Scientist: How does a helical binder grip a surface where nonpolar side chains lie among charged ones that favor water? The target is ribose 5-phosphate isomerase B from Bacillota.

Target sequence: MRIVVASDHGGFEYKNEIRRHLEKRGFQVLDVGTFSNESVNYPDYAAAAAKKVANGDADRGILVCTSGEGVMIAANKIKGVRAGIGYNDTVSRLLREHNDANVISFGQKFMELDDVIRRVDIFLETPFNGGRHANRVEIIKNIEKDK

Starting minibinder: HEEEEEEEEENRQLLRMLRRLLRAVEELEEEYEEARRRRDRNSREVRQIRQRFKGSRDYLEYLMENHPAIQENEELREIAEEILRRLERYRRNQ

This is the structural model for those sequences.
């Protein structure tokens, strides 16, 4: 499984800790930035990562900013991406099981690192359930085509 | 006019972004060389650093795709090409 990670400056530390965690677990991790604590525009980094997922160059994306909201909003503008916020363990699992989410976001200021790491593992290990949920995902894909 | 001032400000912002990326690549080069002094080219540590070079390349490609000014402005193009040249050296060292 190939994983892309990105953040702005507000998520920089958690993004690096997530990358190190996944590297220790043996994943191939693409880190598309940001690359320092200097203030940056989060949409560029979120979109860079989201495009890797949309193009099939990565299987999953993990994004971090201050609240998790901005990177999720920007990622969802990229066709083929379904991004959600991992604000608890149950939601992190349901993003996969029900929504076939391929990108998860976190907020460094409002979430504990240990919780984020656990939710990353949940997100990467949880399969999509298919069935009736696949029909709903197809409706989402059709919404993208109309844009 | 104001249209020209807006374009110049965008180019200055892009130049800052590219310079930051160049510095990040230079720091990663130092990290790679230090790791290679301790470990062979096939070690997990060295392979993981090569993946970080790839991440930097992918981000630069994103910037170039989404900011045509990088190809159109000589100064921006030259620094982007320098970053690409540096990143390519480390792919060949594998």
């Amino acid at each position: 499984m190939r994983i892309v990670v990105a953040s702005d400056h507000g998520g920089f530390e958690y993004k690096n800790e997530i990358r190190r965690h996944l590297e220790k677990r043996g994943f191939q991790v693409l880190d598309v930035g940001t690359f320092s604590n200097e203030s940056v525009n989060y949409p560029d980094y979120a979109a860079a990562a989201a495009k890797k997922v949309a193009n099939g160059d990565a299987d999953r994306g993990i994004l971090v900013c201050t609240s998790g909201e901005g990177v999720m909003i920007a990622a969802n503008k990229i066709k083929g991406v379904r991004a959600g916020i991992g604000y608890n363990d149950t939601v992190s699992r349901l993003l996969r099981e029900h929504n076939d989410a391929n990108v998860i976001s976190f907020g460094q200021k409002f979430m504990e690192l240990d919780d984020v790491i656990r939710r990353v593992d949940i997100f990467l290990e949880t399969p999509f359930n298919g069935g009736r949920h696949a029909n709903r995902v197809e409706i989402i894909k059709n919404i993208e085509k109309d844009k | 006019h104001e249209e020209e001032e807006e374009e110049e400000e965008e180019n200055r912002q892009l130049l800052r972004m590219l310079r930051r990326l160049l510095r990040a690549v230079e720091e990663l080069e130092e990290e790679y060389e230090e790791a290679r002094r301790r470990r062979d080219r096939n070690s997990r540590e060295v392979r993981q650093i090569r993946q970080r070079f790839k991440g930097s390349r992918d981000y630069l490609e994103y910037l170039m795709e989404n900011h045509p000014a990088i190809q159109e402005n000589e100064e921006l193009r030259e620094i982007a090409e320098e970053i690409l040249r540096r990143l390519e050296r480390y792919r060949r060292n594998q």

Colleague: It has to cover nonpolar surface without stranding charges. All structures and effects on binding here are computed predictions, not measurements.

Scientist: What does R to L at binder position 52 do? R52, on helix 2, lies against target R19 despite their like charges.

Colleague: It is predicted to be strongly deleterious. No reliable pose emerges, so contacts cannot explain why removing an apparent repulsion hurts.

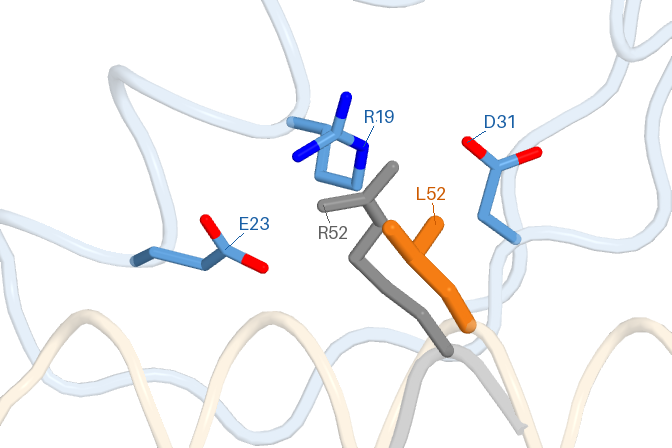
R to L at position 52, overlaid on the parent pose near target R19, E23 and D31, with the old side chain gray, the new orange and target residues blue. These views use one predicted model apiece and draw its polar contacts as dashes; a bond that most other predictions lack is treated as absent in the text.

Scientist: And L to M at position 21 with G to S at position 55? L21, on helix 1, touches target F35, while G55, on helix 2, grazes target L30, D31, V32 and F35.

Colleague: The pair is predicted to be highly deleterious. The binder's placement becomes uncertain, and neither substitution can be blamed alone.

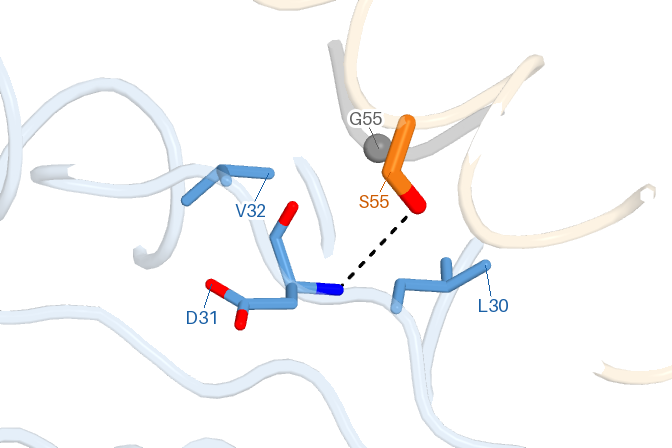
G to S at position 55, near target L30, D31 and V32.

Scientist: What about R to K at position 52, keeping the positive charge beside target R19?

Colleague: That is predicted to be strongly deleterious, with no dependable pose. Charge alone apparently cannot replace arginine.

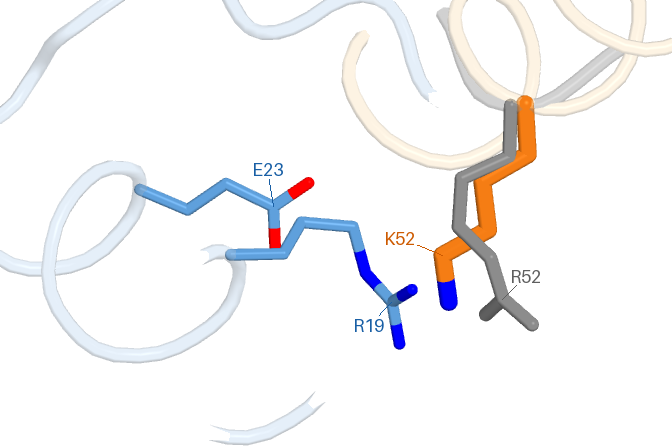
R to K at position 52, overlaid on the parent pose near target R19 and E23.

Scientist: Take R to V at position 52 with Y to F at position 62. R52 meets target R19. Y62, on helix 2, hydrogen-bonds to target D44 and rests against D44, A47, A48 and K51.

Colleague: A large deleterious effect is predicted, and the pose is unresolved. Since replacing R52 alone already hurts, this cannot tell us what the tyrosine hydroxyl is worth.

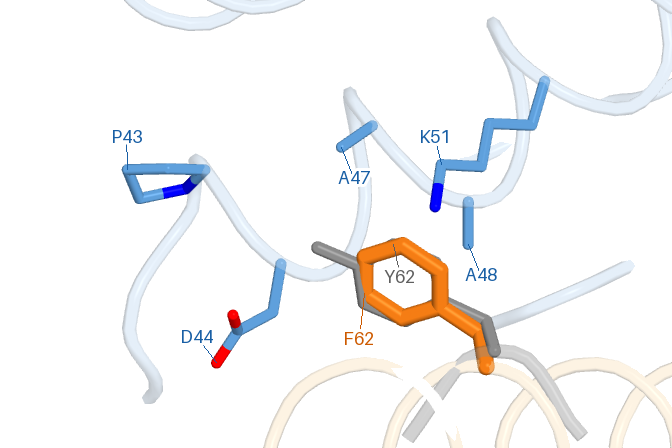
Y to F at position 62, near target D44, A47, A48 and K51.

Scientist: How about G to W at position 55 with Y to N at position 62? The glycine skims the surface around target L30, and the tyrosine bonds to target D44.

Colleague: This variant is predicted to be roughly neutral and is not kept. The binder adopts a different pose: W55 contacts target R2, Q28, L30, D57 and A58, hydrogen-bonding to Q28, while N62 touches target L30 and bonds to the D31 backbone. These new contacts may offset those lost.

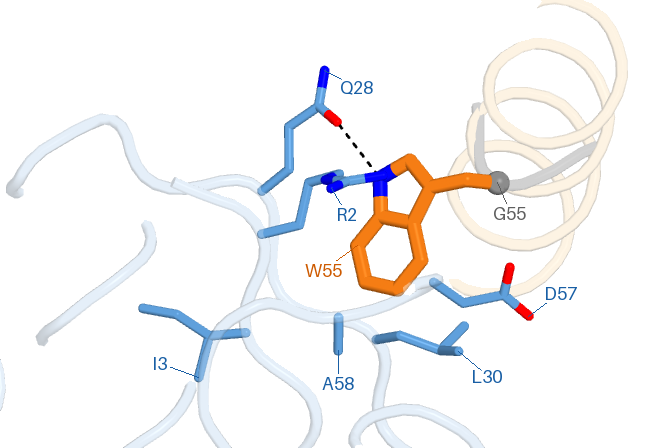
G to W at position 55, with the old binder overlaid on the new pose, near target R2, Q28, L30 and D57.

Scientist: And Q to R at position 48 with R to N at position 52? Q48, on helix 2, touches target E23 and hydrogen-bonds to its backbone, while R52 meets target R19.

Colleague: Together they are predicted to be severely deleterious. No trustworthy complex results, and their contributions cannot be separated.

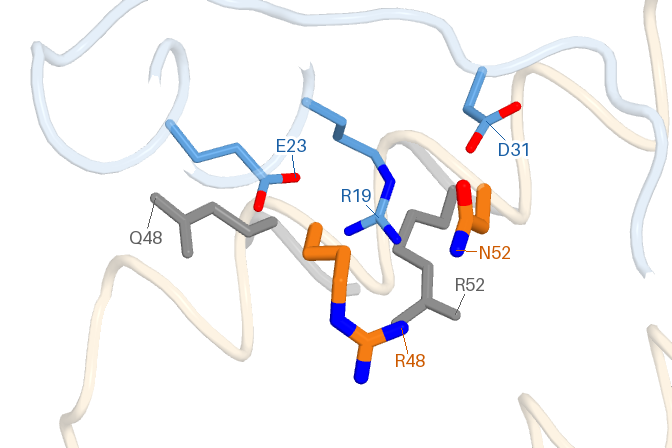
Q to R at position 48 and R to N at position 52, overlaid on the parent pose near target R19, E23 and D31.

Scientist: Consider M to I at position 17 with Y to Q at position 59. M17, on helix 1, hardly reaches target D44. Y59, on helix 2, nestles against target V32, F35, D44, Y45 and A48.

Colleague: The combination is predicted to be deleterious. In an altered pose, I17 touches target F35 and Q59 hydrogen-bonds to the target D31 backbone. Losing the ring from a largely nonpolar patch is a plausible cause, though not an isolated one.

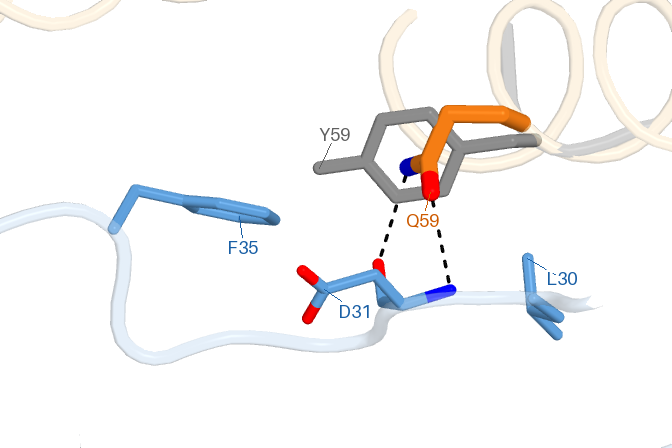
Y to Q at position 59, with the old binder overlaid on the new pose, near target L30, D31 and F35.

Scientist: What about H to Y at position 67, a loop residue that only brushes target D44?

Colleague: It is predicted to be strongly beneficial, and this variant becomes the parent sequence. Y67 lies against target D44 and hydrogen-bonds to it, probably because the longer side chain brings a donor within reach. Binder D58 also gains contact with target L30, while Q48 loses its backbone bond to target E23.

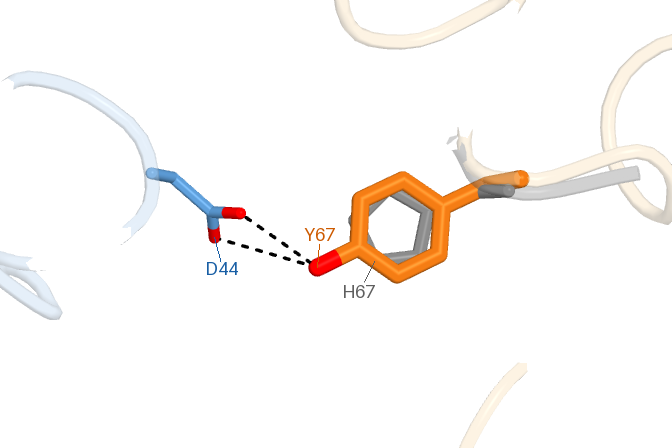
H to Y at position 67, near target D44.

Scientist: And Y to K at position 62, replacing the ring against target D44, A47, A48 and K51?

Colleague: The prediction is strongly deleterious, with no reliable placement. Lysine could in principle pair with target D44, but it lacks the flat packing face and may be repelled by target K51.

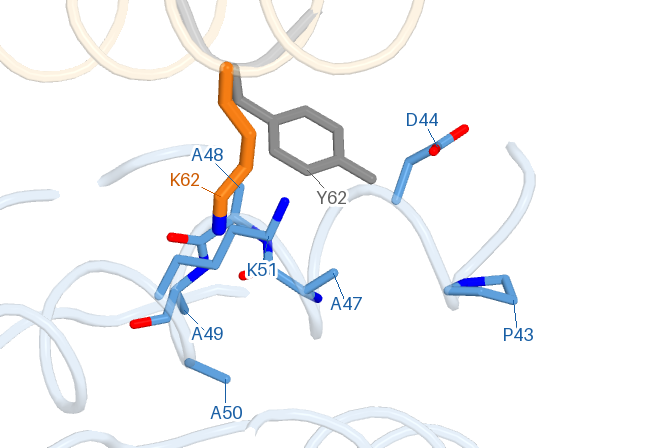
Y to K at position 62, overlaid on the parent pose near target D44, A47, A48 and K51.

Scientist: How does Y to W at position 59 fare, where tyrosine covers target V32, F35, D44, Y45 and A48?

Colleague: It is predicted to be about neutral, so the parent sequence stays. W59 touches the same residues, suggesting room for a larger ring but little reward. Binder R44 gains contact with target G26 and Q48 bonds to the target E23 and F27 backbones, but D58 leaves target L30 and binder N66 loses a hydrogen bond to target K51.

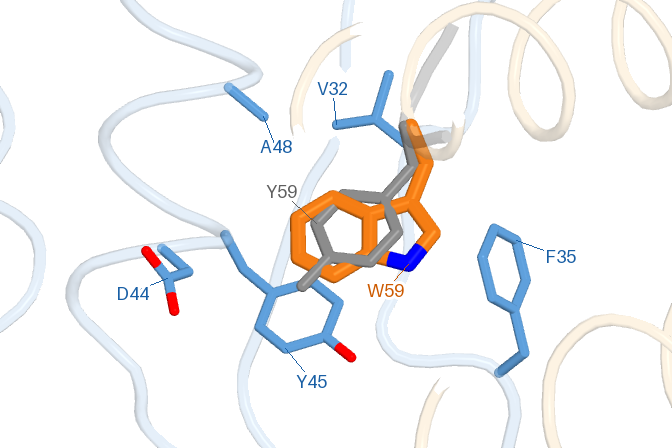
Y to W at position 59, near target V32, F35, D44, Y45 and A48.

Scientist: Take L to K at position 21 with R to H at position 44. L21 leans on target F35, and R44, on helix 2, grazes target E23 and K24.

Colleague: This pair is predicted to be highly deleterious, leaving the pose uncertain. Putting a charge against target F35 may be costly, although the histidine could also contribute.

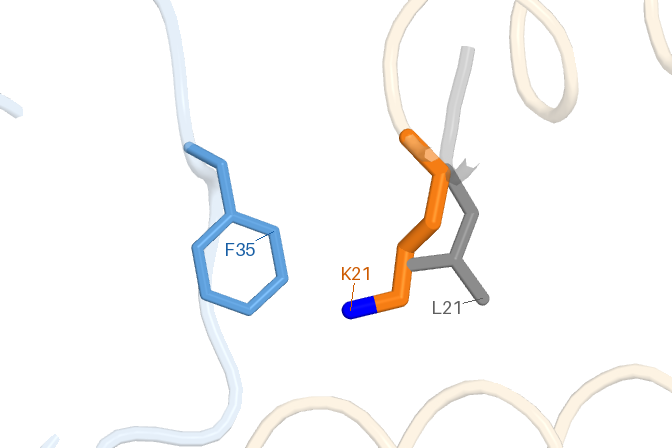
L to K at position 21, near target F35.

Scientist: What of R to Q at position 52, opposite target R19?

Colleague: That is predicted to be deleterious. Q52 scarcely reaches R19. Arginines can stack their flat guanidinium groups despite like charges, which might explain why no replacement tried here matches the original.

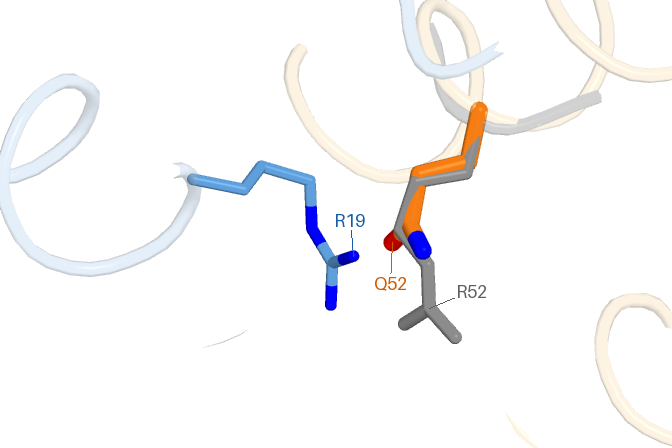
R to Q at position 52, near target R19.

Scientist: And S to M at position 56 with Y to F at position 59? S56, on helix 2, lightly touches target D31 and F35, and Y59 occupies the patch around target V32 and Y45.

Colleague: The variant is predicted to be beneficial, and both substitutions enter the parent sequence. M56 settles against target F35, F59 keeps the tyrosine's partners, and binder R44 gains hydrogen bonds to the target E23 and K24 backbones. Better nonpolar coverage is a likely reason, but neither substitution earns the credit alone.

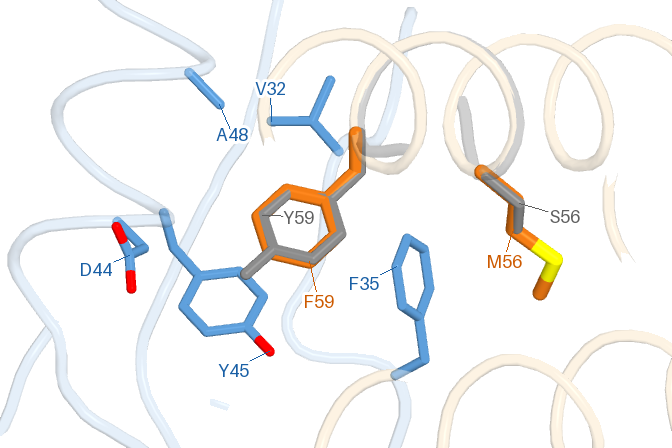
S to M at position 56 and Y to F at position 59, near target V32, F35 and Y45.

Scientist: Consider F to L at position 59 with Y to M at position 62. F59 spans target V32, F35, D44, Y45 and A48, while Y62 bonds to target D44 and touches A47, A48 and K51.

Colleague: A deleterious effect is predicted. L59 loses target D44 and A48, and M62 loses the hydrogen bond and target K51. Binder L63 picks up target D44, but R44 and N66 lose their bonds to target K24 and K51, respectively. The aromatic pair probably covers this surface better.

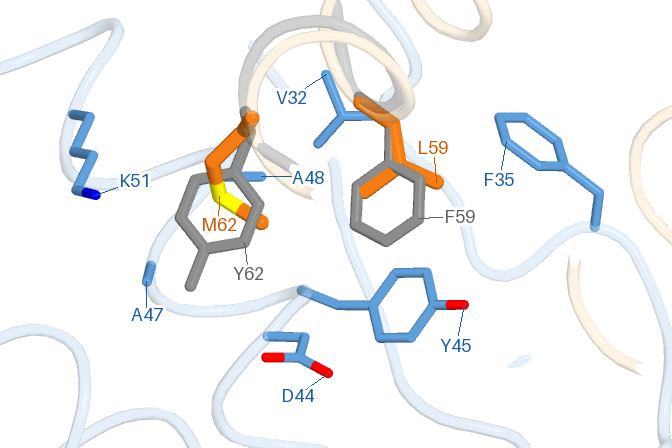
F to L at position 59 and Y to M at position 62, near target F35, D44, A48 and K51.

Scientist: How about R to I at position 20 with R to Q at position 47? R20, on helix 1, forms a salt bridge with target E38 and hydrogen-bonds to the target S39 backbone. R47, on helix 2, has no consistent target contact.

Colleague: They are predicted to be beneficial, and both join the parent sequence. I20 rests on target F35 and E38, while Q47 still lacks a stable partner. Binder M17 now contacts target D44 and Y45, and Q48 regains its backbone bond to target E23. Added packing may outweigh the lost salt bridge, though position 20 is not tested alone.

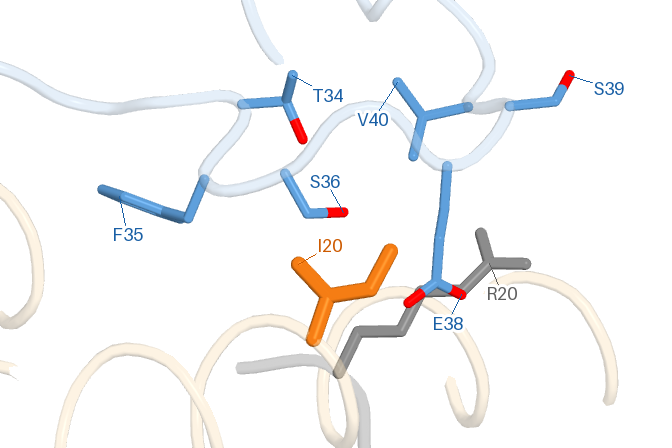
R to I at position 20, near target F35, E38 and S39.

Scientist: And R to Q at position 44? In this parent sequence, R44 only skims target E23 and K24.

Colleague: It is predicted to be essentially neutral and is not carried forward. Q44 just brushes target E23, suggesting a peripheral position.

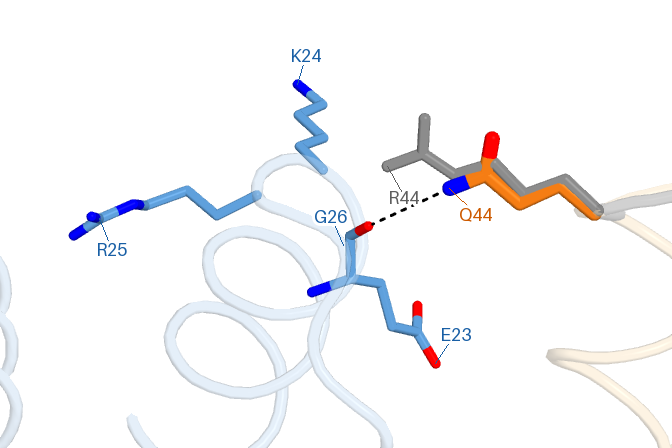
R to Q at position 44, near target E23 and K24.

Scientist: Which design is best overall?

Colleague: It combines R to I at position 20, R to Q at position 47, S to M at position 56, Y to F at position 59 and H to Y at position 67. Together these are predicted to be strongly beneficial relative to the start, with a confidently modelled interface.

Final sequence: HEEEEEEEEENRQLLRMLRILLRAVEELEEEYEEARRRRDRNSREVQQIRQRFKGMRDFLEYLMENYPAIQENEELREIAEEILRRLERYRRNQ

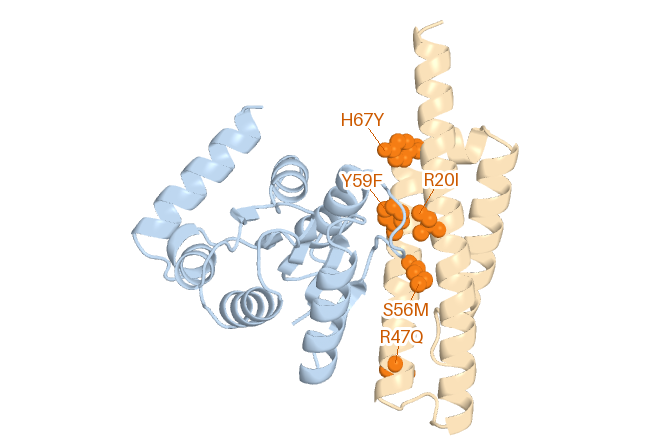
The final complex, with the target pale blue, the binder pale orange and side chains that differ from the start as orange spheres.

Scientist: So what does this target want from a binder?

Colleague: The predictions favor nonpolar side chains around target F35, supplied by binder I20, L21, A24 and M56, plus an aromatic ring at position 59. They favor tyrosines at binder positions 62 and 67, which pack against target D44 and hydrogen-bond to it, and arginine at position 52 against target R19. Salt bridges from binder R23 to target E38 and binder D58 to target K52 remain, though neither is tested.

The predictions argue against replacing binder R52 merely because it faces a like charge, and against lysine at position 62. More tentatively, since the evidence comes from paired substitutions, they disfavor a charge at position 21 or losing the ring at position 59.